The target is a TetR family transcriptional regulator C-terminal domain-containing protein from Actinomycetes.

Target sequence: EHDLLLVEPSPASTPDEQLRESLRRVADPGLLTTPYLSLRLHLWALAQADEEFARINAAAFDRYLQGLAALIGNAVSGLSQDESRERAADIVVVQNGMWLTTLLGIDKAAIERGIARTEEIAFAPSRHQAGS

Starting binder: MSKKEIFKQILKILETAVEIAVEIGGVDEDDLLYKVRKKIKKVEKLLDDSDDDDDDDKIIELLIKALEILMELLPDFHQVLDMLEALIEYLRS

Folding the sequences together gives this model.
């Protein structure tokens, strides 16, 4: 309930729309703020320093990954669960970079490029479709 | 990392959250902010005065109470503060 990054299912929107909205939420002005990103950075530092907090942090992260993978699998036909999860993991790498870039005060236009890149990752043709 | 070092890192996070709450709300005399700061100072004293782990349960209780107040002051930050609360609850066991 407290994860602001994932759109809840709605009968009024398609799976494609749900995924696209979730990917854009990382640039939400309420979330992409220096105070919020600073707290996230502090928590990451603590996760590096304490094995059990790393586990708690990883479990929360896994729940986000599972939700994102489900959105991808719903929006893109022909993907296995493993393929959907791999795309979700790659998207998270990009999202973390966008958050760090914002915290460091680097080019804010890079956030929109990062969103576009996560969309490219999410909606890429399946290997089956692209390679045959 | 020792438990004492973990408590100090948690205090640093709570101090950062207090600064954010002041910046957003703009009020230093808020009763809730006063209560959080008082709990933070008490934890700092326990950590500075303690040469052993006898105060850990009291420190944990104070940290959780301070965090609960901060969740009221910073409702939009609940996701990250919930993660910190889960860590503190783990240290209780």

All structures and shifts in binding described here are a computer model's predictions, not measurements.

## Variant 1: D82E and Y90F

Both changes lie in binder helix 4. The starting design has no reliable placement, so the old contacts are unknown. The pair gives a predicted gain and becomes the reference. Phe90 rests against target Glu52, while Glu82 finds no consistent partner. Dropping the hydroxyl may make position 90 easier to bury, though neither change is tested alone.

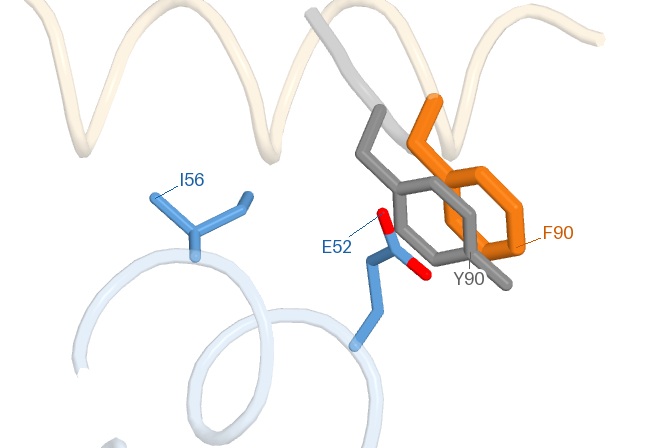
Y90F beside target Glu52 and Ile56, with the old side chain gray, the new one orange and target residues blue. Dashes in these pictures mark polar contacts in a single prediction; the description keeps to bonds found in a majority of the models.

## Variant 2: I13E and L84F

In binder helix 1, Ile13 touches target His42, Leu43 and Leu46; in helix 4, Leu84 touches target Leu43 and Phe53. A large predicted loss follows, and the binder can no longer be placed reliably. Burying a charge among leucines is probably costly, and the bulkier Phe84 may also fit poorly.

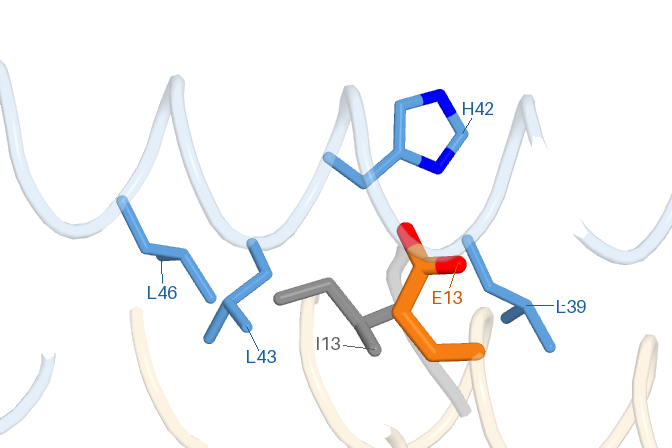
I13E with target Leu39, His42, Leu43 and Leu46.

## Variant 3: I13V and E23Q

Ile13 is shortened, and Glu23, which grazes target Pro35 from the same helix, loses its charge. The result is a predicted loss. Gln23 still grazes Pro35, but Val13 keeps only target Leu43, and binder Leu84 leaves target Phe53. Valine may be too short to span this patch.

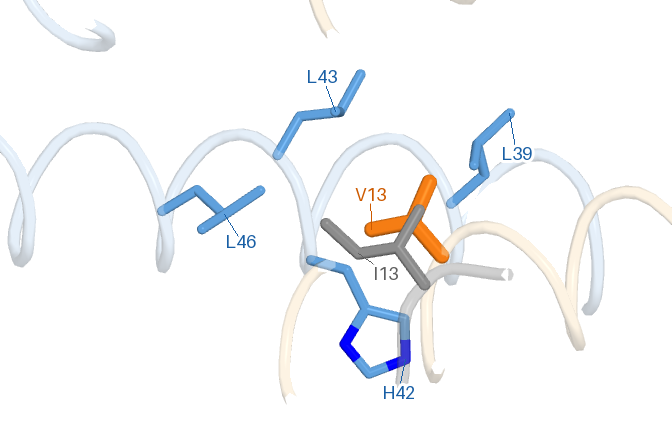
I13V with target Leu39, His42, Leu43 and Leu46.

## Variant 4: M1E and I10V

The binder's terminal Met1 lies against target Ala49, and Ile10 in helix 1 brushes target Leu46. This variant shows a predicted loss, with an uncertain binding position. Both changes remove nonpolar surface, which may be the cause.

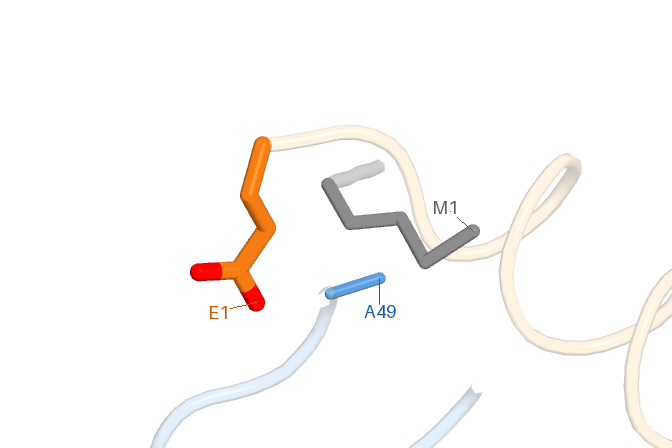
M1E near target Ala49, with the variant overlaid on the earlier pose.

## Variant 5: F77Y

Phe77, in a binder loop, contacts target Tyr36 and Leu39. Adding a hydroxyl brings a predicted gain, and Tyr77 enters the reference. The binder shifts: Tyr77 hydrogen-bonds to target Asp28 and lies against Gly30 and Leu31, while binder Ile13 reaches target Leu39. The new bond may favor this arrangement, even though binder Thr16 loses its own bond to target His42.

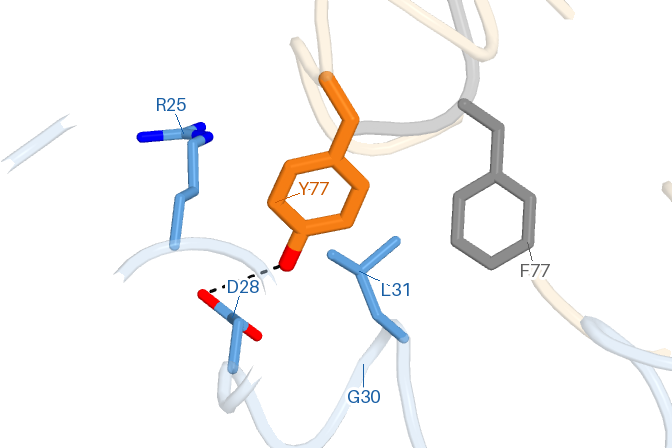
F77Y with target Arg25, Asp28, Gly30 and Leu31, the old binder overlaid on the new pose.

## Variant 6: T16D and M83P

Thr16 in helix 1 touches target Pro35, Ser38 and Leu39, and Met83 in helix 4 touches target Leu43. Together the changes yield a predicted gain and are kept. In a shifted pose, Asp16 hydrogen-bonds to target Ser38, His42 and the Leu39 backbone, and Pro83 meets target Phe53. The carboxylate may anchor helix 1, while proline may reshape helix 4.

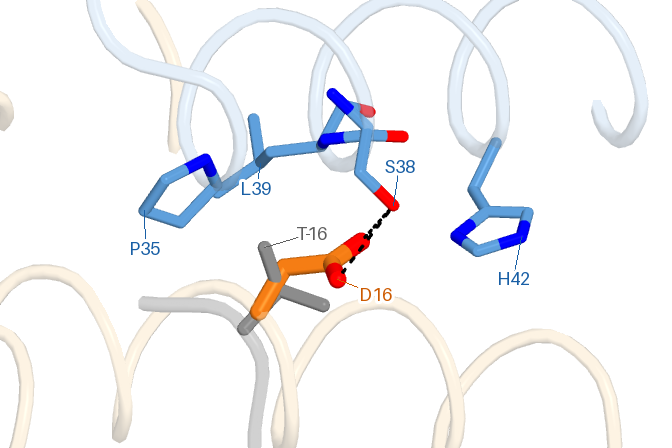
T16D with target Pro35, Ser38, Leu39 and His42.

## Variant 7: I6V

Ile6, early in helix 1, only skims target Asp50. Predicted binding is essentially unchanged, so the reference stands. Val6 lightly touches target Leu46 and Asp50, suggesting that one methyl group matters little at this edge.

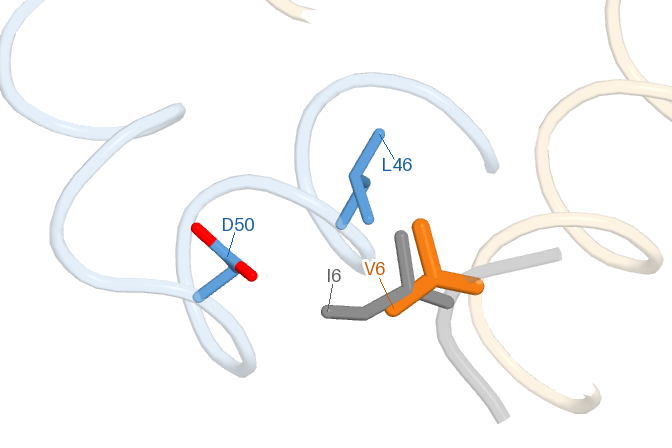
I6V with target Leu46 and Asp50.

## Variant 8: I6V, Q9L and A86L

The same trim of Ile6 accompanies changes to Gln9, which contacts target Leu46, and Ala86 in helix 4, which contacts target Ile56. The outcome is a predicted gain, and all three carry forward. Leu9 covers target Ala45 and Leu46, Leu86 stays on Ile56, and Val6 settles against Asp50. Since I6V alone is neutral, one or both leucines probably help by burying more nonpolar surface.

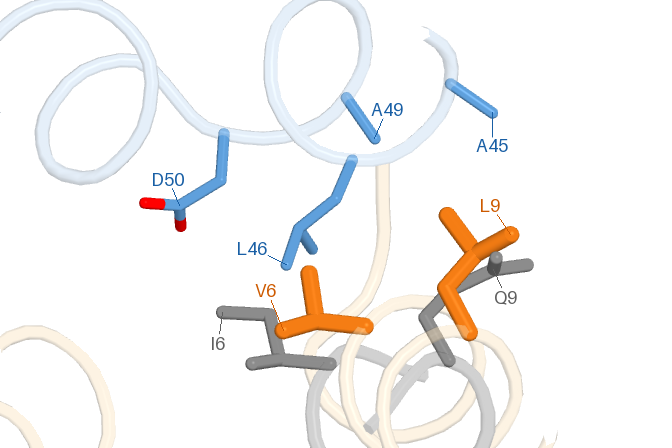
Q9L and I6V with target Ala45, Leu46, Ala49 and Asp50.

## Variant 9: K12A and P83M

Lys12 in helix 1 leans on target His42, and Pro83 on target Phe53. The predicted loss is large, and no dependable pose remains. Alanine may not reach His42, and methionine may alter helix 4, but this pair cannot separate the two effects.

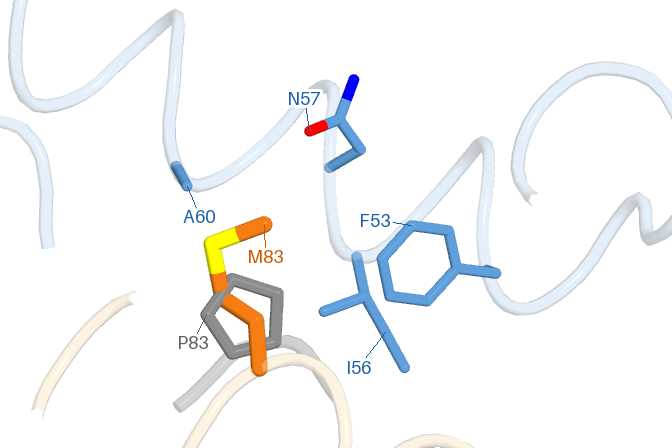
P83M with target Phe53, Ile56, Asn57 and Ala60.

## Variant 10: E23Y and P83K

In the reference, Glu23 touches target Pro35 and Pro83 touches target Phe53. Replacing both causes a large predicted loss. Tyr23 moves to target Thr33, while Lys83 stretches across target Phe53, Ile56 and Ala60 and hydrogen-bonds to Asn57. These added contacts do not explain the result; placing a charge on a mostly nonpolar surface may outweigh them.

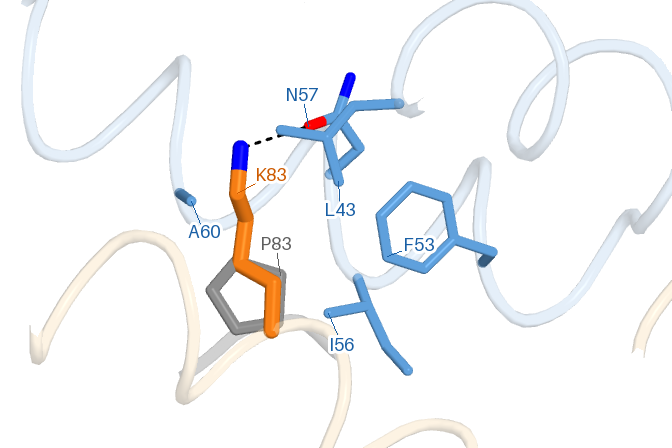
P83K with target Leu43, Phe53, Ile56, Asn57 and Ala60.

## Variant 11: L86D and L87N

On helix 4, Leu86 contacts target Ile56, and Leu87 contacts target Leu46, Glu52 and Phe53. Making them polar leads to a large predicted loss. Asp86 hardly reaches Ile56, and Asn87 sits among Leu46, Phe53 and Ile56. Polar groups here probably give up water without gaining hydrogen bonds in return.

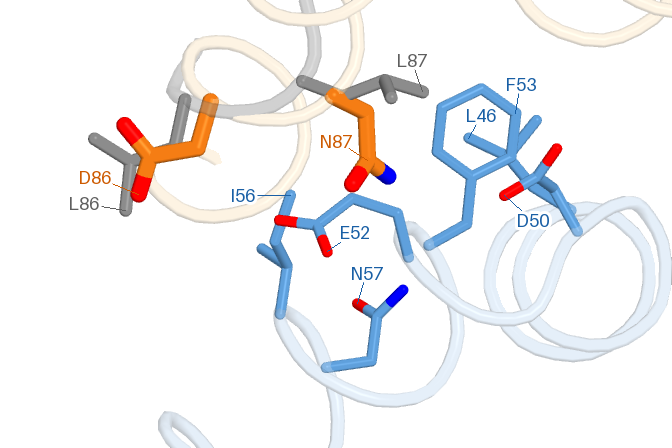
L87N and L86D with target Leu46, Asp50, Glu52, Phe53, Ile56 and Asn57.

## Variant 12: P83M

Pro83, next to target Phe53, returns to methionine with no other change. This alone produces a large predicted loss and leaves the pose unresolved, so it could account for variant 9. Proline's compact ring or its backbone constraint seems important in this reference.

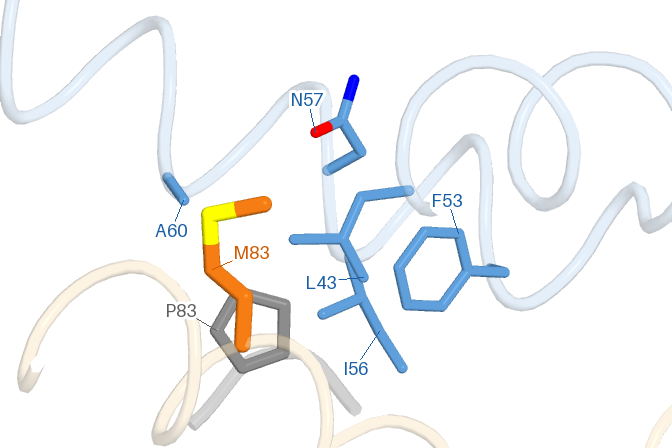
P83M with target Leu43, Phe53, Ile56, Asn57 and Ala60.

## Variant 13: Q79N and F90K

Gln79 in helix 4 hydrogen-bonds to target Glu1 and touches Asp3, while Phe90 lies against target Glu52. A predicted loss results. Asn79 bonds to Asp3 instead, and Lys90 forms a salt bridge with Glu52 but comes close to target Arg55. Repulsion and the missing aromatic ring may cancel the bridge's benefit.

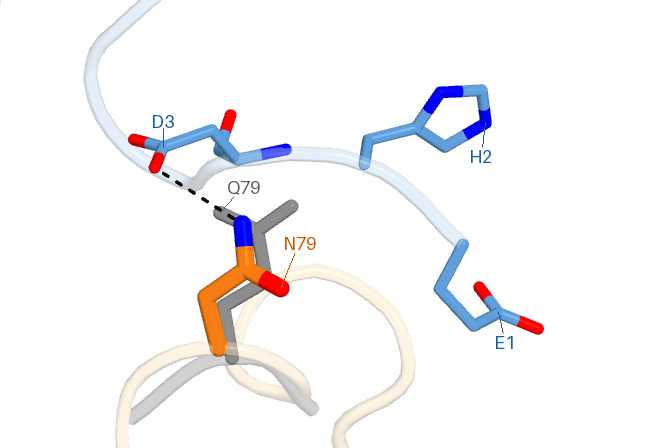
Q79N with target Glu1, His2 and Asp3.

## Variant 14: I13Q and D76F

Ile13 now spans target Leu39, His42, Leu43 and Leu46, and the binder's loop residue Asp76 touches target His2. The variant suffers a large predicted loss and adopts a different pose. Gln13 retains only Leu39, and Phe76 has no lasting contact. Even an uncharged polar group may be unwelcome at position 13.

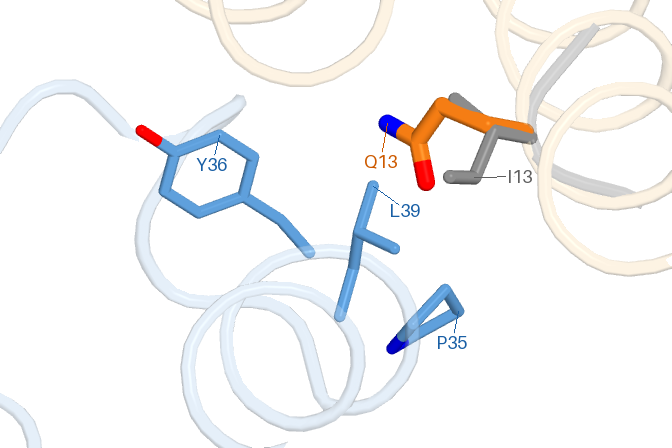
I13Q with target Pro35, Tyr36 and Leu39, the old binder overlaid on the new pose.

## Variant 15: K12F, D16N and L87R

Lys12 touches target His42, Asp16 bonds to target Ser38, His42 and the Leu39 backbone, and Leu87 contacts target Leu46, Glu52 and Phe53. The trio gives a large predicted loss. Phe12 and Asn16 both touch His42, but the hydrogen bonds at 16 vanish. Arg87 forms a salt bridge with target Asp50 and leaves Leu46. The bridge apparently cannot offset what is lost.

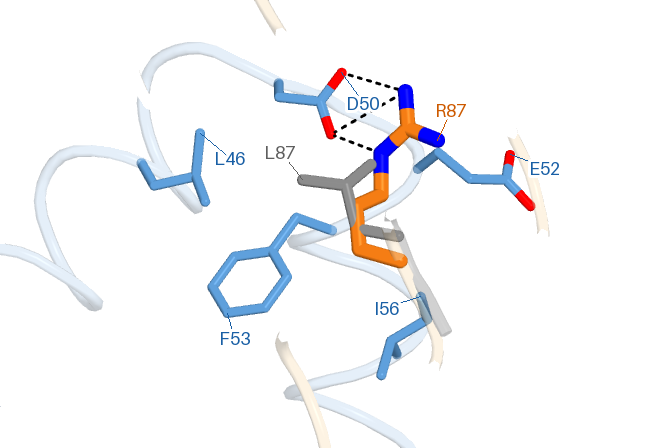
L87R with target Leu46, Asp50, Glu52, Phe53 and Ile56.

## Variant 16: D16L, L87H and F90K

These changes replace Asp16, bonded around target Ser38, and Leu87 and Phe90, which both touch target Glu52. The model returns a predicted loss. Leu16 stays in contact but makes no hydrogen bonds. His87 bonds to target Asp50, and Lys90 again pairs with Glu52 near Arg55. Either the missing bonds at 16 or the added polarity on helix 4 could be responsible.

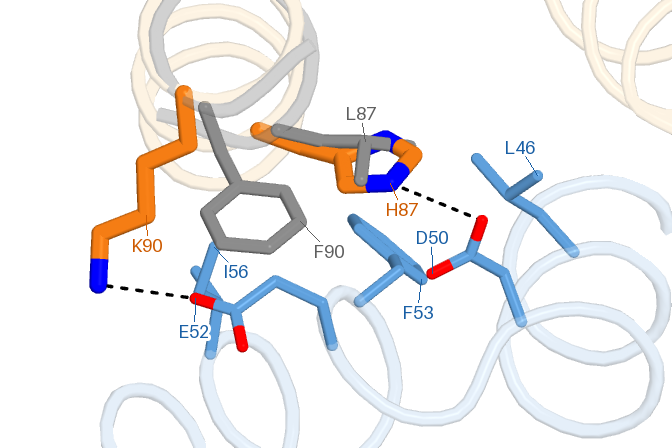
L87H and F90K with target Leu46, Asp50, Glu52, Phe53 and Ile56.

## Variant 17: I13M and Y77R

Ile13 sits among target Leu39, His42, Leu43 and Leu46, and Tyr77 now touches target Leu4 and Tyr36. The pair delivers a predicted gain and becomes the reference. The pose shifts, with Met13 keeping all four partners, though binder Asp16 loses its bond to His42. Arg77 forms a salt bridge with target Glu8 and hydrogen-bonds to the backbone of His2, Asp3 and Leu6. This network may outweigh repulsion from nearby target Arg25, although methionine could also contribute.

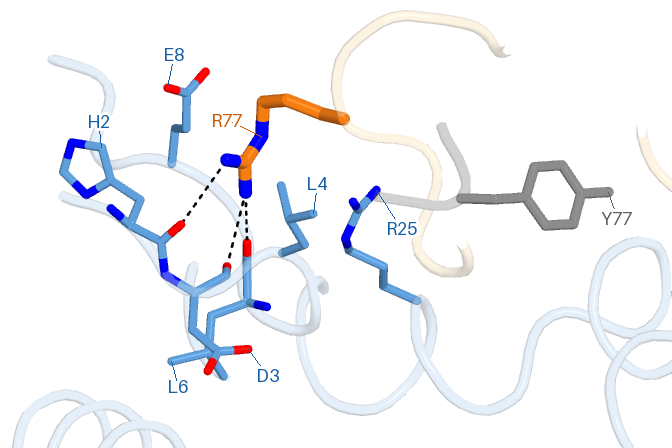
Y77R with target His2, Asp3, Leu4, Leu6, Glu8 and Arg25, the old binder overlaid on the new pose.

## Variant 18: D16E

Asp16 touches target Pro35 and bonds to Ser38 and the Leu39 backbone. Lengthening it makes no appreciable difference to predicted binding, and aspartate stays. Glu16 keeps those bonds and adds one to target His42, perhaps offset by the cost of fixing a more flexible side chain.

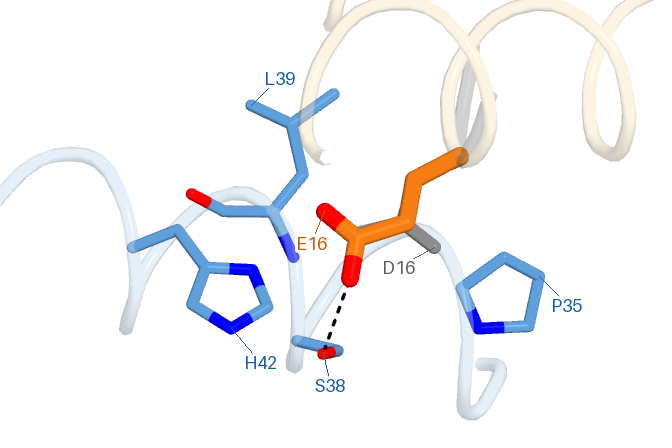
D16E with target Pro35, Ser38, Leu39 and His42.

## What this target wants

The best design is variant 17, with a large predicted gain over the start and a confidently modelled interface. It carries I6V, Q9L, I13M, T16D, F77R, D82E, M83P, A86L and Y90F.

Final binder: MSKKEVFKLILKMLEDAVEIAVEIGGVDEDDLLYKVRKKIKKVEKLLDDSDDDDDDDKIIELLIKALEILMELLPDRHQVLEPLELLIEFLRS

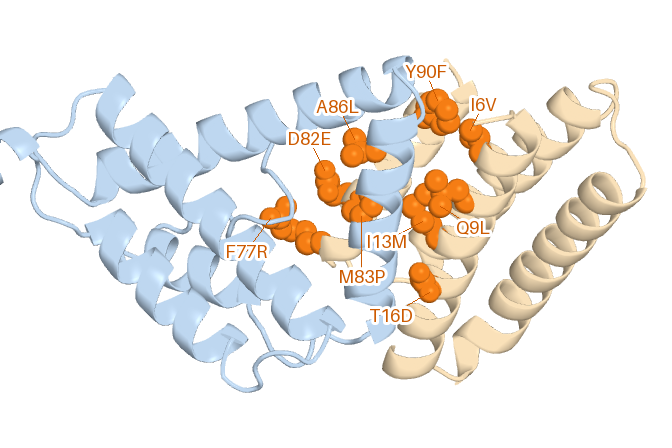
The final complex, target pale blue and binder pale orange, with side chains that differ from the start as orange spheres.

On binder helix 1, the predictions favor leucine at 9 and methionine or isoleucine at 13, covering the target surface from Leu39 to Leu46. Position 16 suits either acidic residue, bonding to target Ser38 and the Leu39 backbone. In the binder loop, arginine at 77 complements target Glu8 and the backbone near the target's N-terminus.

On helix 4, they favor proline at 83, which ends up against target Leu39, Arg40 and Leu43, beside a salt bridge from binder Glu82 to Arg40. Leu86, Leu87 and Phe90 provide nonpolar cover around target Phe53 and Ile56.

The modelled results argue against replacing Pro83, shortening residue 13, removing the acid at 16, or putting polar groups at 13, 86, 87 or 90, even where a salt bridge forms. Of these, only the need for proline rests on an isolated change; the others are inferred from changes made together.